Editing a minibinder against a legume ADP-ribosyl cyclase

The target is ADP-ribosyl cyclase/cyclic ADP-ribose hydrolase from Phaseoleae.

Target sequence: MEFASSSFLTSEPHFIHDVFINFGGEDIGRRFVSHLHSVLLQAQVKTFISQENLQQGMKVEEHIRAIGGTKITIIVFSKSYAESTCCLLELEKIIECHQTFGQIVLPVFYEIDPLDVRHQKDDFGKALEEAAHKIYSAEQVEHALSSWSHALTTTAGMTGWDIRDFRGQKLILSRKCID

Starting binder sequence: MAFGPFPDEQLEAFLAAVFSMEDEAERQRHFAVLNILNGNDPELERLFREALGRRELSAREKARRVVELYRRARAQ

Computed backbone of the complex, before any changes:
């Protein structure tokens, strides 16, 4: 079935990219995300990469709009993830898109225990609290943490990929790790 | 790295959306994301290709078939 025209007669969400990669930390960007992007590019997957939420010349609002125009979001959880307030703001948009139009969310756990993300434990939890205090007043912090905690628990409870052995051996432990 | 059998509804919904795409190149790109993250498991790709060739099945029926057969293959 062929549509007559999309420029004047119909208005549908314009998906600019196939994939949005949500991640935090320059180290994870060099070590893993660049490799993932390269493999996706070879498969001609149109990918938007969130390298740094504070990247030169690009505002968080542009990342938020890109998420809304993407069918698949890959979330790369790492020890550095919660250190980026922009990643956490993007996560809010990702959950919204998942709930409103069924955006596909694919969590990847890079050198981090999924349970640490799901339960916001130890250093991950400390980084999450610090991120909230960076951008919210004392009255807002509890609400922000509750919102982010819910999003993290939801996404880290999804079926995902655990990258503990890069040389191609894979372990999916989300069910075992959760229980 | 592999898809877990839980939750199957998300995998099925993803595949149903992919099978619903009229553009062959778009279908292939979106399946490639899943396949790459799954480590390019030949069984998943084989089941996807087999289901794509079943013109009598709806997109949702194709997705369900892939999920059921893949889970069975990996439960062993």
């Amino acid at each position: 079935m062929e549509f007559a025209s999309s420029s004047f007669l119909t208005s549908e969400p314009h998906f600019i990219h196939d994939v949005f990669i949500n991640f935090g930390g320059e180290d994870i960007g060099r070590r893993f995300v660049s490799h993932l992007h390269s493999v996706l590019l070879q498969a001609q997957v149109k990918t938007f990469i969130s390298q740094e939420n504070l990247q030169q010349g690009m505002k968080v609002e542009e990342h938020i709009r890109a998420i809304g125009g993407t069918k698949i979001t890959i979330i790369v959880f790492s020890k550095s993830y919660a250190e980026s307030t922009c990643c956490l703001l993007e996560l809010e948009k990702i959950i919204e898109c998942h709930q409103t139009f069924g955006q596909i969310v694919l969590p990847v756990f890079y050198e981090i225990d999924p349970l640490d993300v799901r339960h916001q434990k130890d250093d991950f939890g400390k980084a999450l609290e610090e991120a909230a205090h960076k951008i919210y007043s004392a009255e807002q912090v509890e609400h922000a943490l509750s919102s982010w905690s819910h999003a993290l628990t939801t996404t880290a409870g999804m079926t995902g990929w655990d990258i503990r052995d890069f040389r191609g051996q894979k372990l999916i432990l989300s069910r075992k790790c959760i229980d | 790295m592999a898809f877990g059998p839980f939750p199957d509804e998300q995998l099925e919904a993803f595949l149903a959306a992919v099978f619903s795409m009229e553009d062959e190149a778009e279908r292939q790109r979106h399946f490639a994301v899943l396949n790459i993250l799954n480590g390019n498991d030949p069984e998943l790709e084989r089941l996807f290709r087999e289901a794509l060739g079943r013109r009598e099945l709806s997109a949702r029926e194709k997705a369900r078939r892939v999920v059921e057969l893949y889970r069975r293959a990996r439960a062993q």

All structures and changes in binding described here come from computer predictions rather than laboratory measurements.

What does V33M/L37P, in the binder's second helix, do to the starting design? The variant is predicted to bind much more weakly. Originally, Val33 rests against the target's Val19, Val45 and Ile72, and Leu37 against its Trp161; afterward, the binder cannot be placed reliably. Methionine may crowd its site and proline may distort the helix, but their effects are not separated.

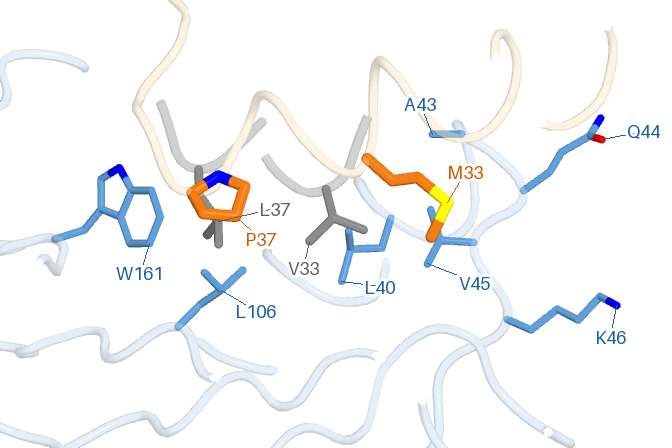
V33M/L37P laid onto the earlier pose, with old side chains gray, new ones orange and target residues, including Val45 and Trp161, blue. Only one of the repeated predictions is pictured each time, with dashes for its possible hydrogen bonds; the discussion ignores those that don't recur across predictions.

How does L11I/I36V compare with the start? Predicted binding is about the same, so the start remains the running best. Binder position 11 has no lasting target contact with either side chain. Although the binder shifts, its Val36 meets the target's Val39 and Leu40 just as Ile36 does, suggesting that this patch accepts a smaller hydrophobic group.

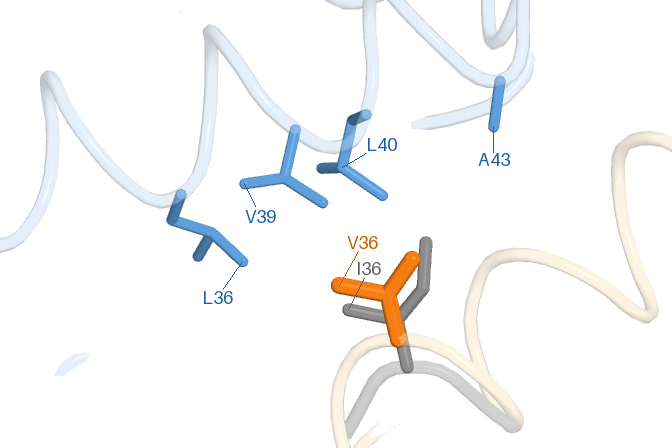
I36V beside target Val39 and Leu40.

What follows from E22V/E26K/A32L? It is computed to be strongly unfavorable, with no dependable binding pose. In the running best, Glu22 makes no regular contact, Ala32 grazes target Ala43, and Glu26 forms a salt bridge with target Lys71. Lysine at 26 could turn that attraction into repulsion.

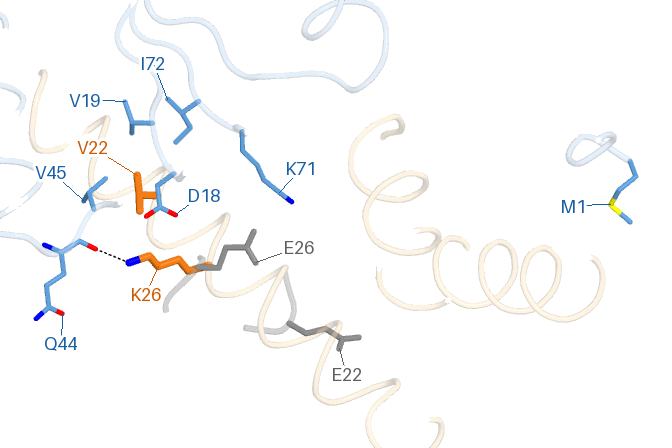
E26K and E22V, with target Asp18, Lys71 and Ile72.

Does F14L/N38L strengthen or weaken predicted binding? It weakens it greatly. Phe14, on the binder's first helix, lies against target Ile72 and Ile104, while Asn38 has no consistent partner. The variant's placement is uncertain, but leucine may cover this hydrophobic strand surface less well than a ring does.

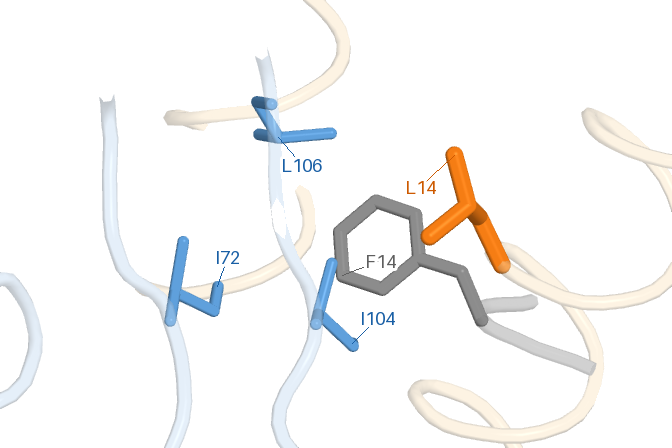
F14L near target Ile72, Ile104 and Leu106.

How does E26A/E56G fare? This variant is predicted to bind more weakly and has no clear pose. Alanine cannot keep the salt bridge from binder Glu26 to target Lys71, a plausible cost. The binder's Glu56 has no steady contact, though glycine there might loosen its loop.

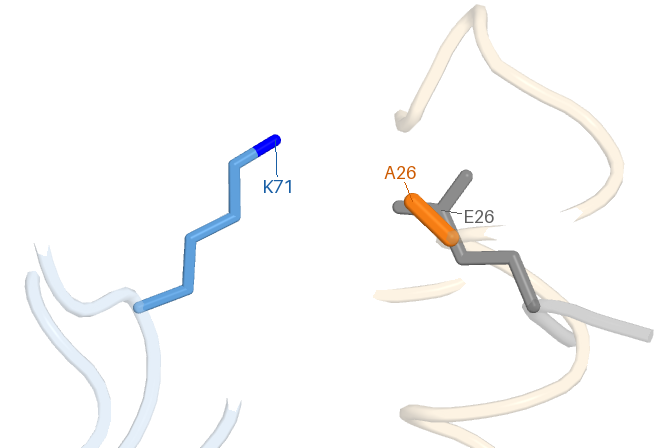
E26A with target Lys71.

What happens with I36V/L37I? The pair is computed to be highly unfavorable, leaving the pose unresolved. The original residues touch target Val39, Leu40 and Trp161. Since I36V is tolerated alongside L11I, suspicion falls on binder Ile37, whose branching near the backbone may fit poorly against the tryptophan.

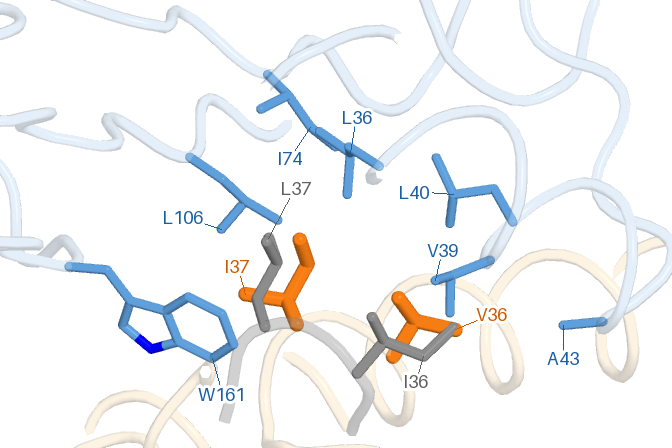
I36V/L37I with target Val39, Leu40 and Trp161.

What is the effect of A17R/E22R/R60E? The variant is predicted to bind much more tightly and becomes the running best, carrying all three edits forward. Where Ala17 in the first helix has no steady contact, Arg17 reaches the target, hydrogen bonding to the Gly102 backbone and leaning on Ile104. Binder Phe3 also gains contact with target Leu36, and binder Arg29 with target Lys46. Arginine's reach at 17 is an appealing explanation, although the edits at 22 and 60, without steady contacts before or after, may contribute indirectly.

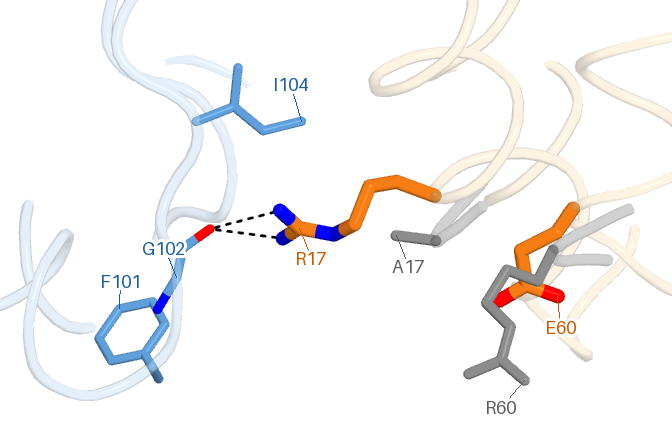
A17R and R60E, with target Phe101, Gly102 and Ile104.

How does this new running best respond to F6M/R17Y/R29K? Predicted binding falls sharply. Met6 keeps Phe6's contact with target Trp161. Tyr17 touches target Lys71 and Ile104 but gives up the Gly102 hydrogen bond, while Lys29 retains the salt bridge to target Asp18 without arginine's packing. Hydrogen bonds from binder Gly4 to target Trp161 and binder His30 to target Asp18 also disappear. New contacts with the target's Thr159 backbone and Leu106 apparently do not compensate.

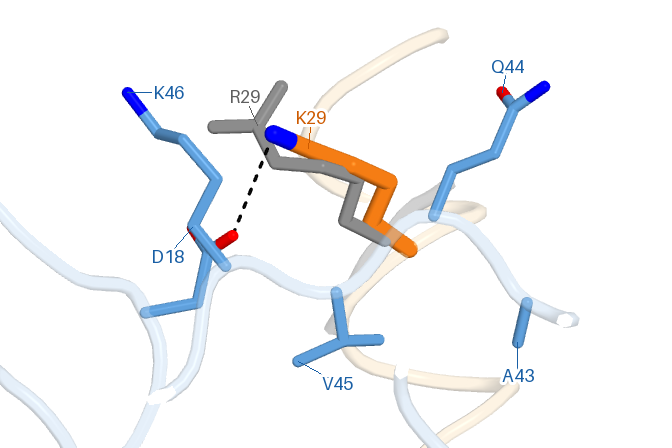
R29K beside target Asp18, Val45 and Lys46.

What does Q10T/R29Q do? It is computed to be very unfavorable, and no trustworthy pose emerges. Beforehand, binder Gln10 touches target Thr159, while binder Arg29 lies along target Asp18 and Lys46. Neutral glutamine cannot replace the salt bridge to Asp18, which may explain part of the loss.

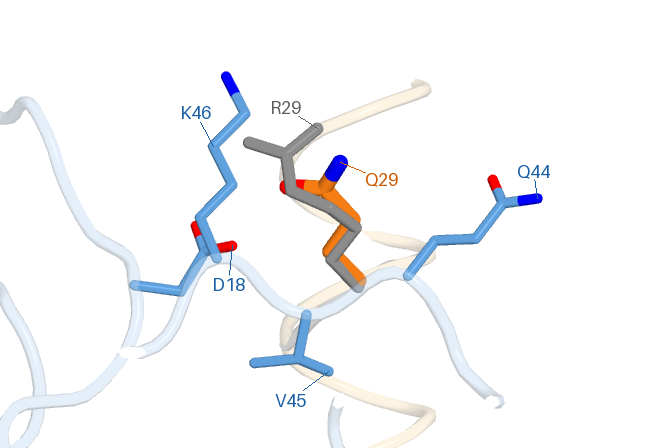
R29Q laid onto the earlier pose, near target Asp18 and Lys46.

How about G4W/R29N? This variant is predicted to bind far more weakly, with its position undetermined. The backbone of binder Gly4 normally hydrogen bonds to target Trp161, and a bulky side chain may disturb that loop geometry. Asparagine at 29 also lacks the length and charge that arginine offers target Asp18.

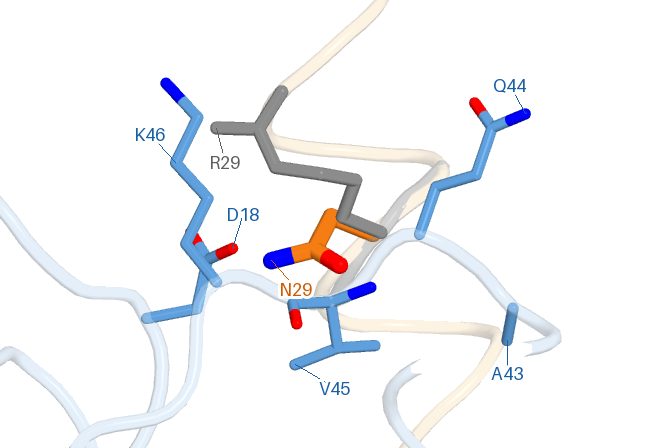
R29N laid onto the earlier pose, near target Asp18 and Val45.

Where does M1V/R29W/H30Y leave the design? Its predicted binding is much weaker, without a reliable pose. In the running best, Met1 touches target Phe32 and His35, while Arg29 and His30 both make polar bonds to target Asp18. Large, uncharged rings may suit that acidic site poorly.

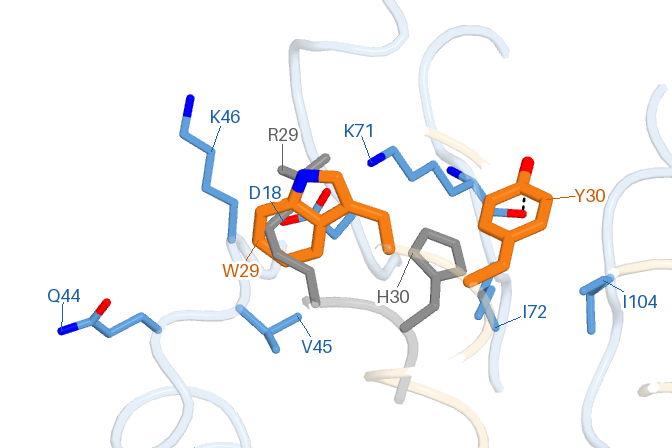
R29W and H30Y with target Asp18, Lys46, Lys71 and Ile72.

Is P5I/E26A/L37I favorable or unfavorable? It is computed to be strongly unfavorable, and the new contacts are uncertain. Binder Pro5 has no regular partner, but the other edits remove the salt bridge to target Lys71 and reshape the side chain facing target Trp161. Both also appear in earlier unfavorable variants, though never alone.

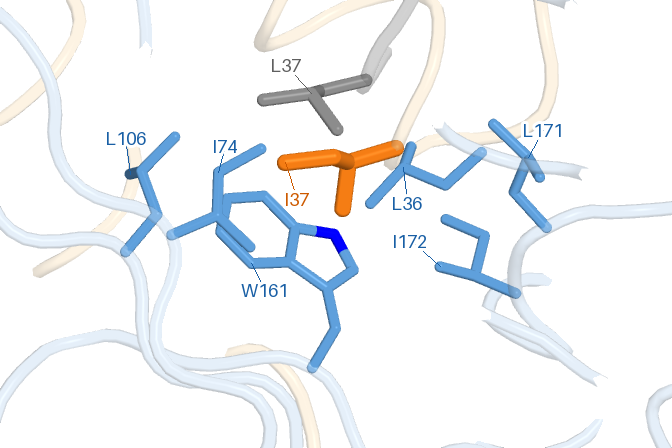
L37I among target Leu36, Ile74, Leu106 and Trp161.

What comes of G4L/P7L/A32F? Binding is predicted to be far weaker, with no settled pose. Binder Pro7 only brushes target Thr159, as binder Ala32 does target Ala43 and Val45. Light contact need not mean spare room, and replacing Gly4 may again disrupt its backbone bond to target Trp161.

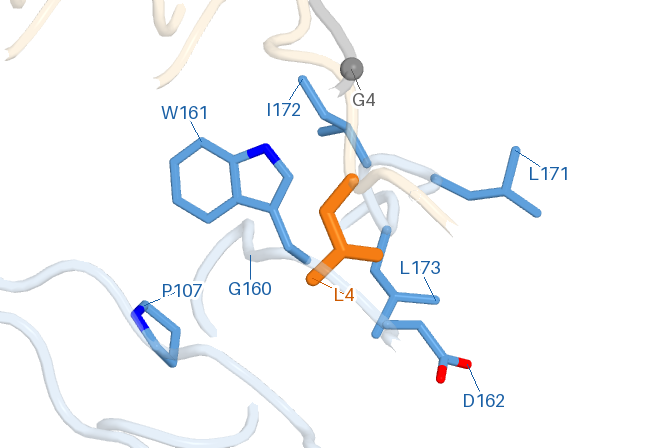
G4L laid onto the earlier pose, near target Gly160, Trp161 and Asp162.

What does L37F/R55P do to the running best? The variant is predicted to bind more tightly, and both edits are carried forward. Whereas binder Leu37 contacts only target Trp161, Phe37 also reaches the target's Leu36, Ile74, Leu106 and Val108, and makes a backbone hydrogen bond to Trp161. Binder Phe6 gains contact with Leu106 too. The ring probably fills this hydrophobic pocket more completely, though an indirect effect from loop position 55, which has no steady contact either way, remains possible.

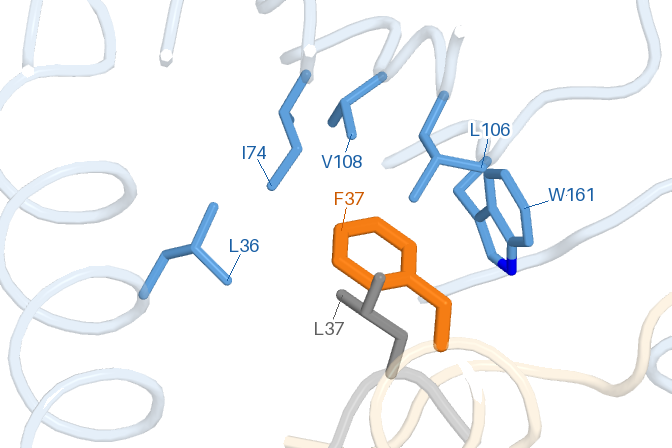
L37F among target Leu36, Ile74, Leu106, Val108 and Trp161.

How does M21A/F37I compare with that design? It is computed to be highly unfavorable. Ile37 retains only the packing against target Trp161, and Ala21 loses methionine's faint touch on target Lys71. The binder shifts, gaining contact with target Arg175 but losing Phe3's contact with target Phe32 and Gly4's hydrogen bond. Isoleucine seems too short for the pocket.

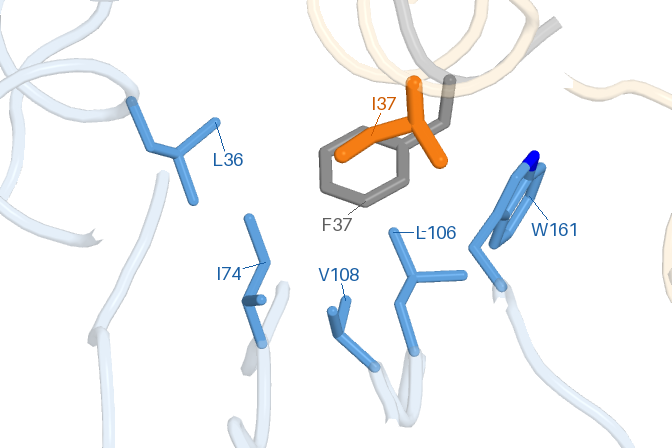
F37I with target Ile74, Leu106, Val108 and Trp161.

What results from F3V/R17L/H30Y? The binder is predicted to bind much more weakly, in a shifted pose. Its Phe3 lies against target Phe32 and Trp161, whereas Val3 scarcely reaches Trp161. Leu17 trades the bond to target Gly102 for contact with Ile104, and binder Gly4 loses its hydrogen bond. Tyr30 keeps histidine's contacts with target Asp18 and Ile72 and adds Lys71, evidently too little to offset the losses.

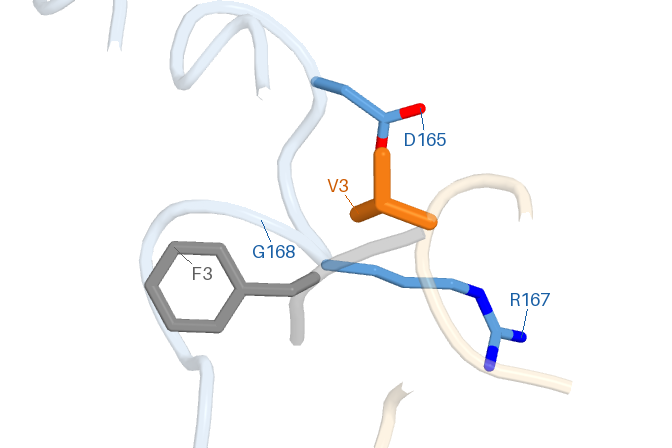
F3V with the old binder laid onto the new pose, near target Asp165, Arg167 and Gly168.

Which way does P7S/F37M move predicted binding? It makes it much weaker. Ser7 only skims target Thr159, where proline sits snugly. Met37 preserves the packing and backbone bond with target Trp161 but misses the rest of the pocket, suggesting that a flexible chain substitutes poorly for a broad ring.

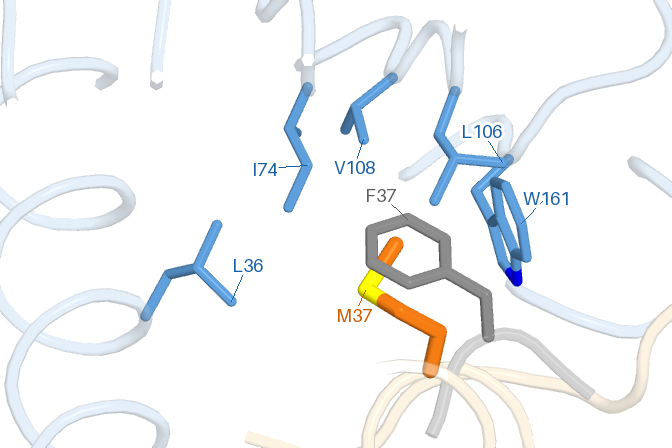
F37M with target Leu36, Ile74, Val108 and Trp161.

How does F14L/E26F/F37M turn out? It is computed to be very unfavorable, and the binder cannot be positioned with confidence. The edits remove the ring lying on target Ile104 and Leu106, the charge paired with target Lys71, and the ring beside target Trp161. Any of these losses could contribute.

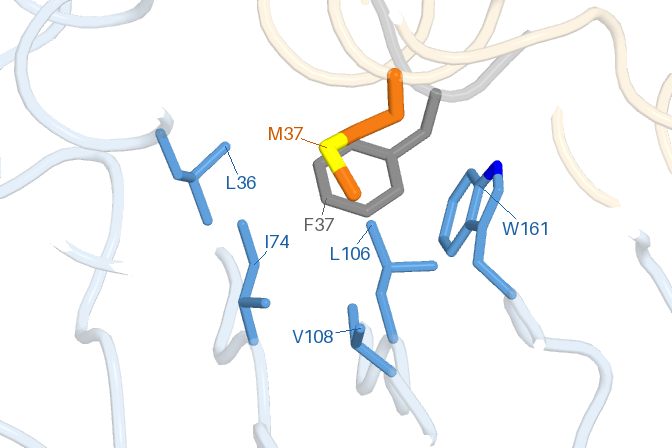
F37M beside target Ile74, Leu106 and Trp161.

The best design overall carries A17R/E22R/L37F/R55P/R60E. It has a confidently modelled interface and is predicted to bind much more tightly than the start.

Final binder sequence: MAFGPFPDEQLEAFLARVFSMRDEAERQRHFAVLNIFNGNDPELERLFREALGRPELSAEEKARRVVELYRRARAQ

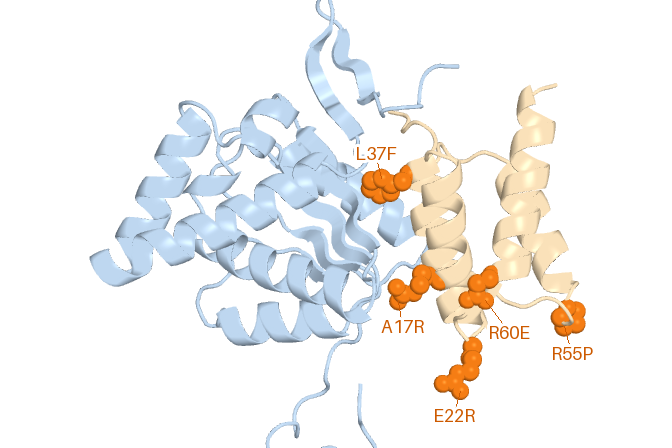
The final complex, with the target pale blue, the binder pale orange and side chains that differ from the start as orange spheres.

The predictions favor a binder that covers the target's hydrophobic surface with aromatic rings: Phe37 in the pocket beside target Trp161, Phe3 and Phe6 against that same tryptophan, and Phe14 on target Ile104 and Leu106. Smaller hydrophobic side chains at binder positions 33 and 36 cover the region around target Val39, Leu40 and Val45. Around this core, the favored polar pairs are binder Arg17 with the target's Gly102 backbone, Glu26 with its Lys71, and Arg29 with its Asp18. The binder's Gly4, Pro7, Gln10 and His30 supply further contacts.

The predictions disfavor variants that put isoleucine, methionine or proline at binder position 37, shrink the interface rings, replace Gly4 with a bulky residue, or give up Arg17, Glu26 or Arg29. Because every variant combines edits, these preferences for individual positions remain inferences.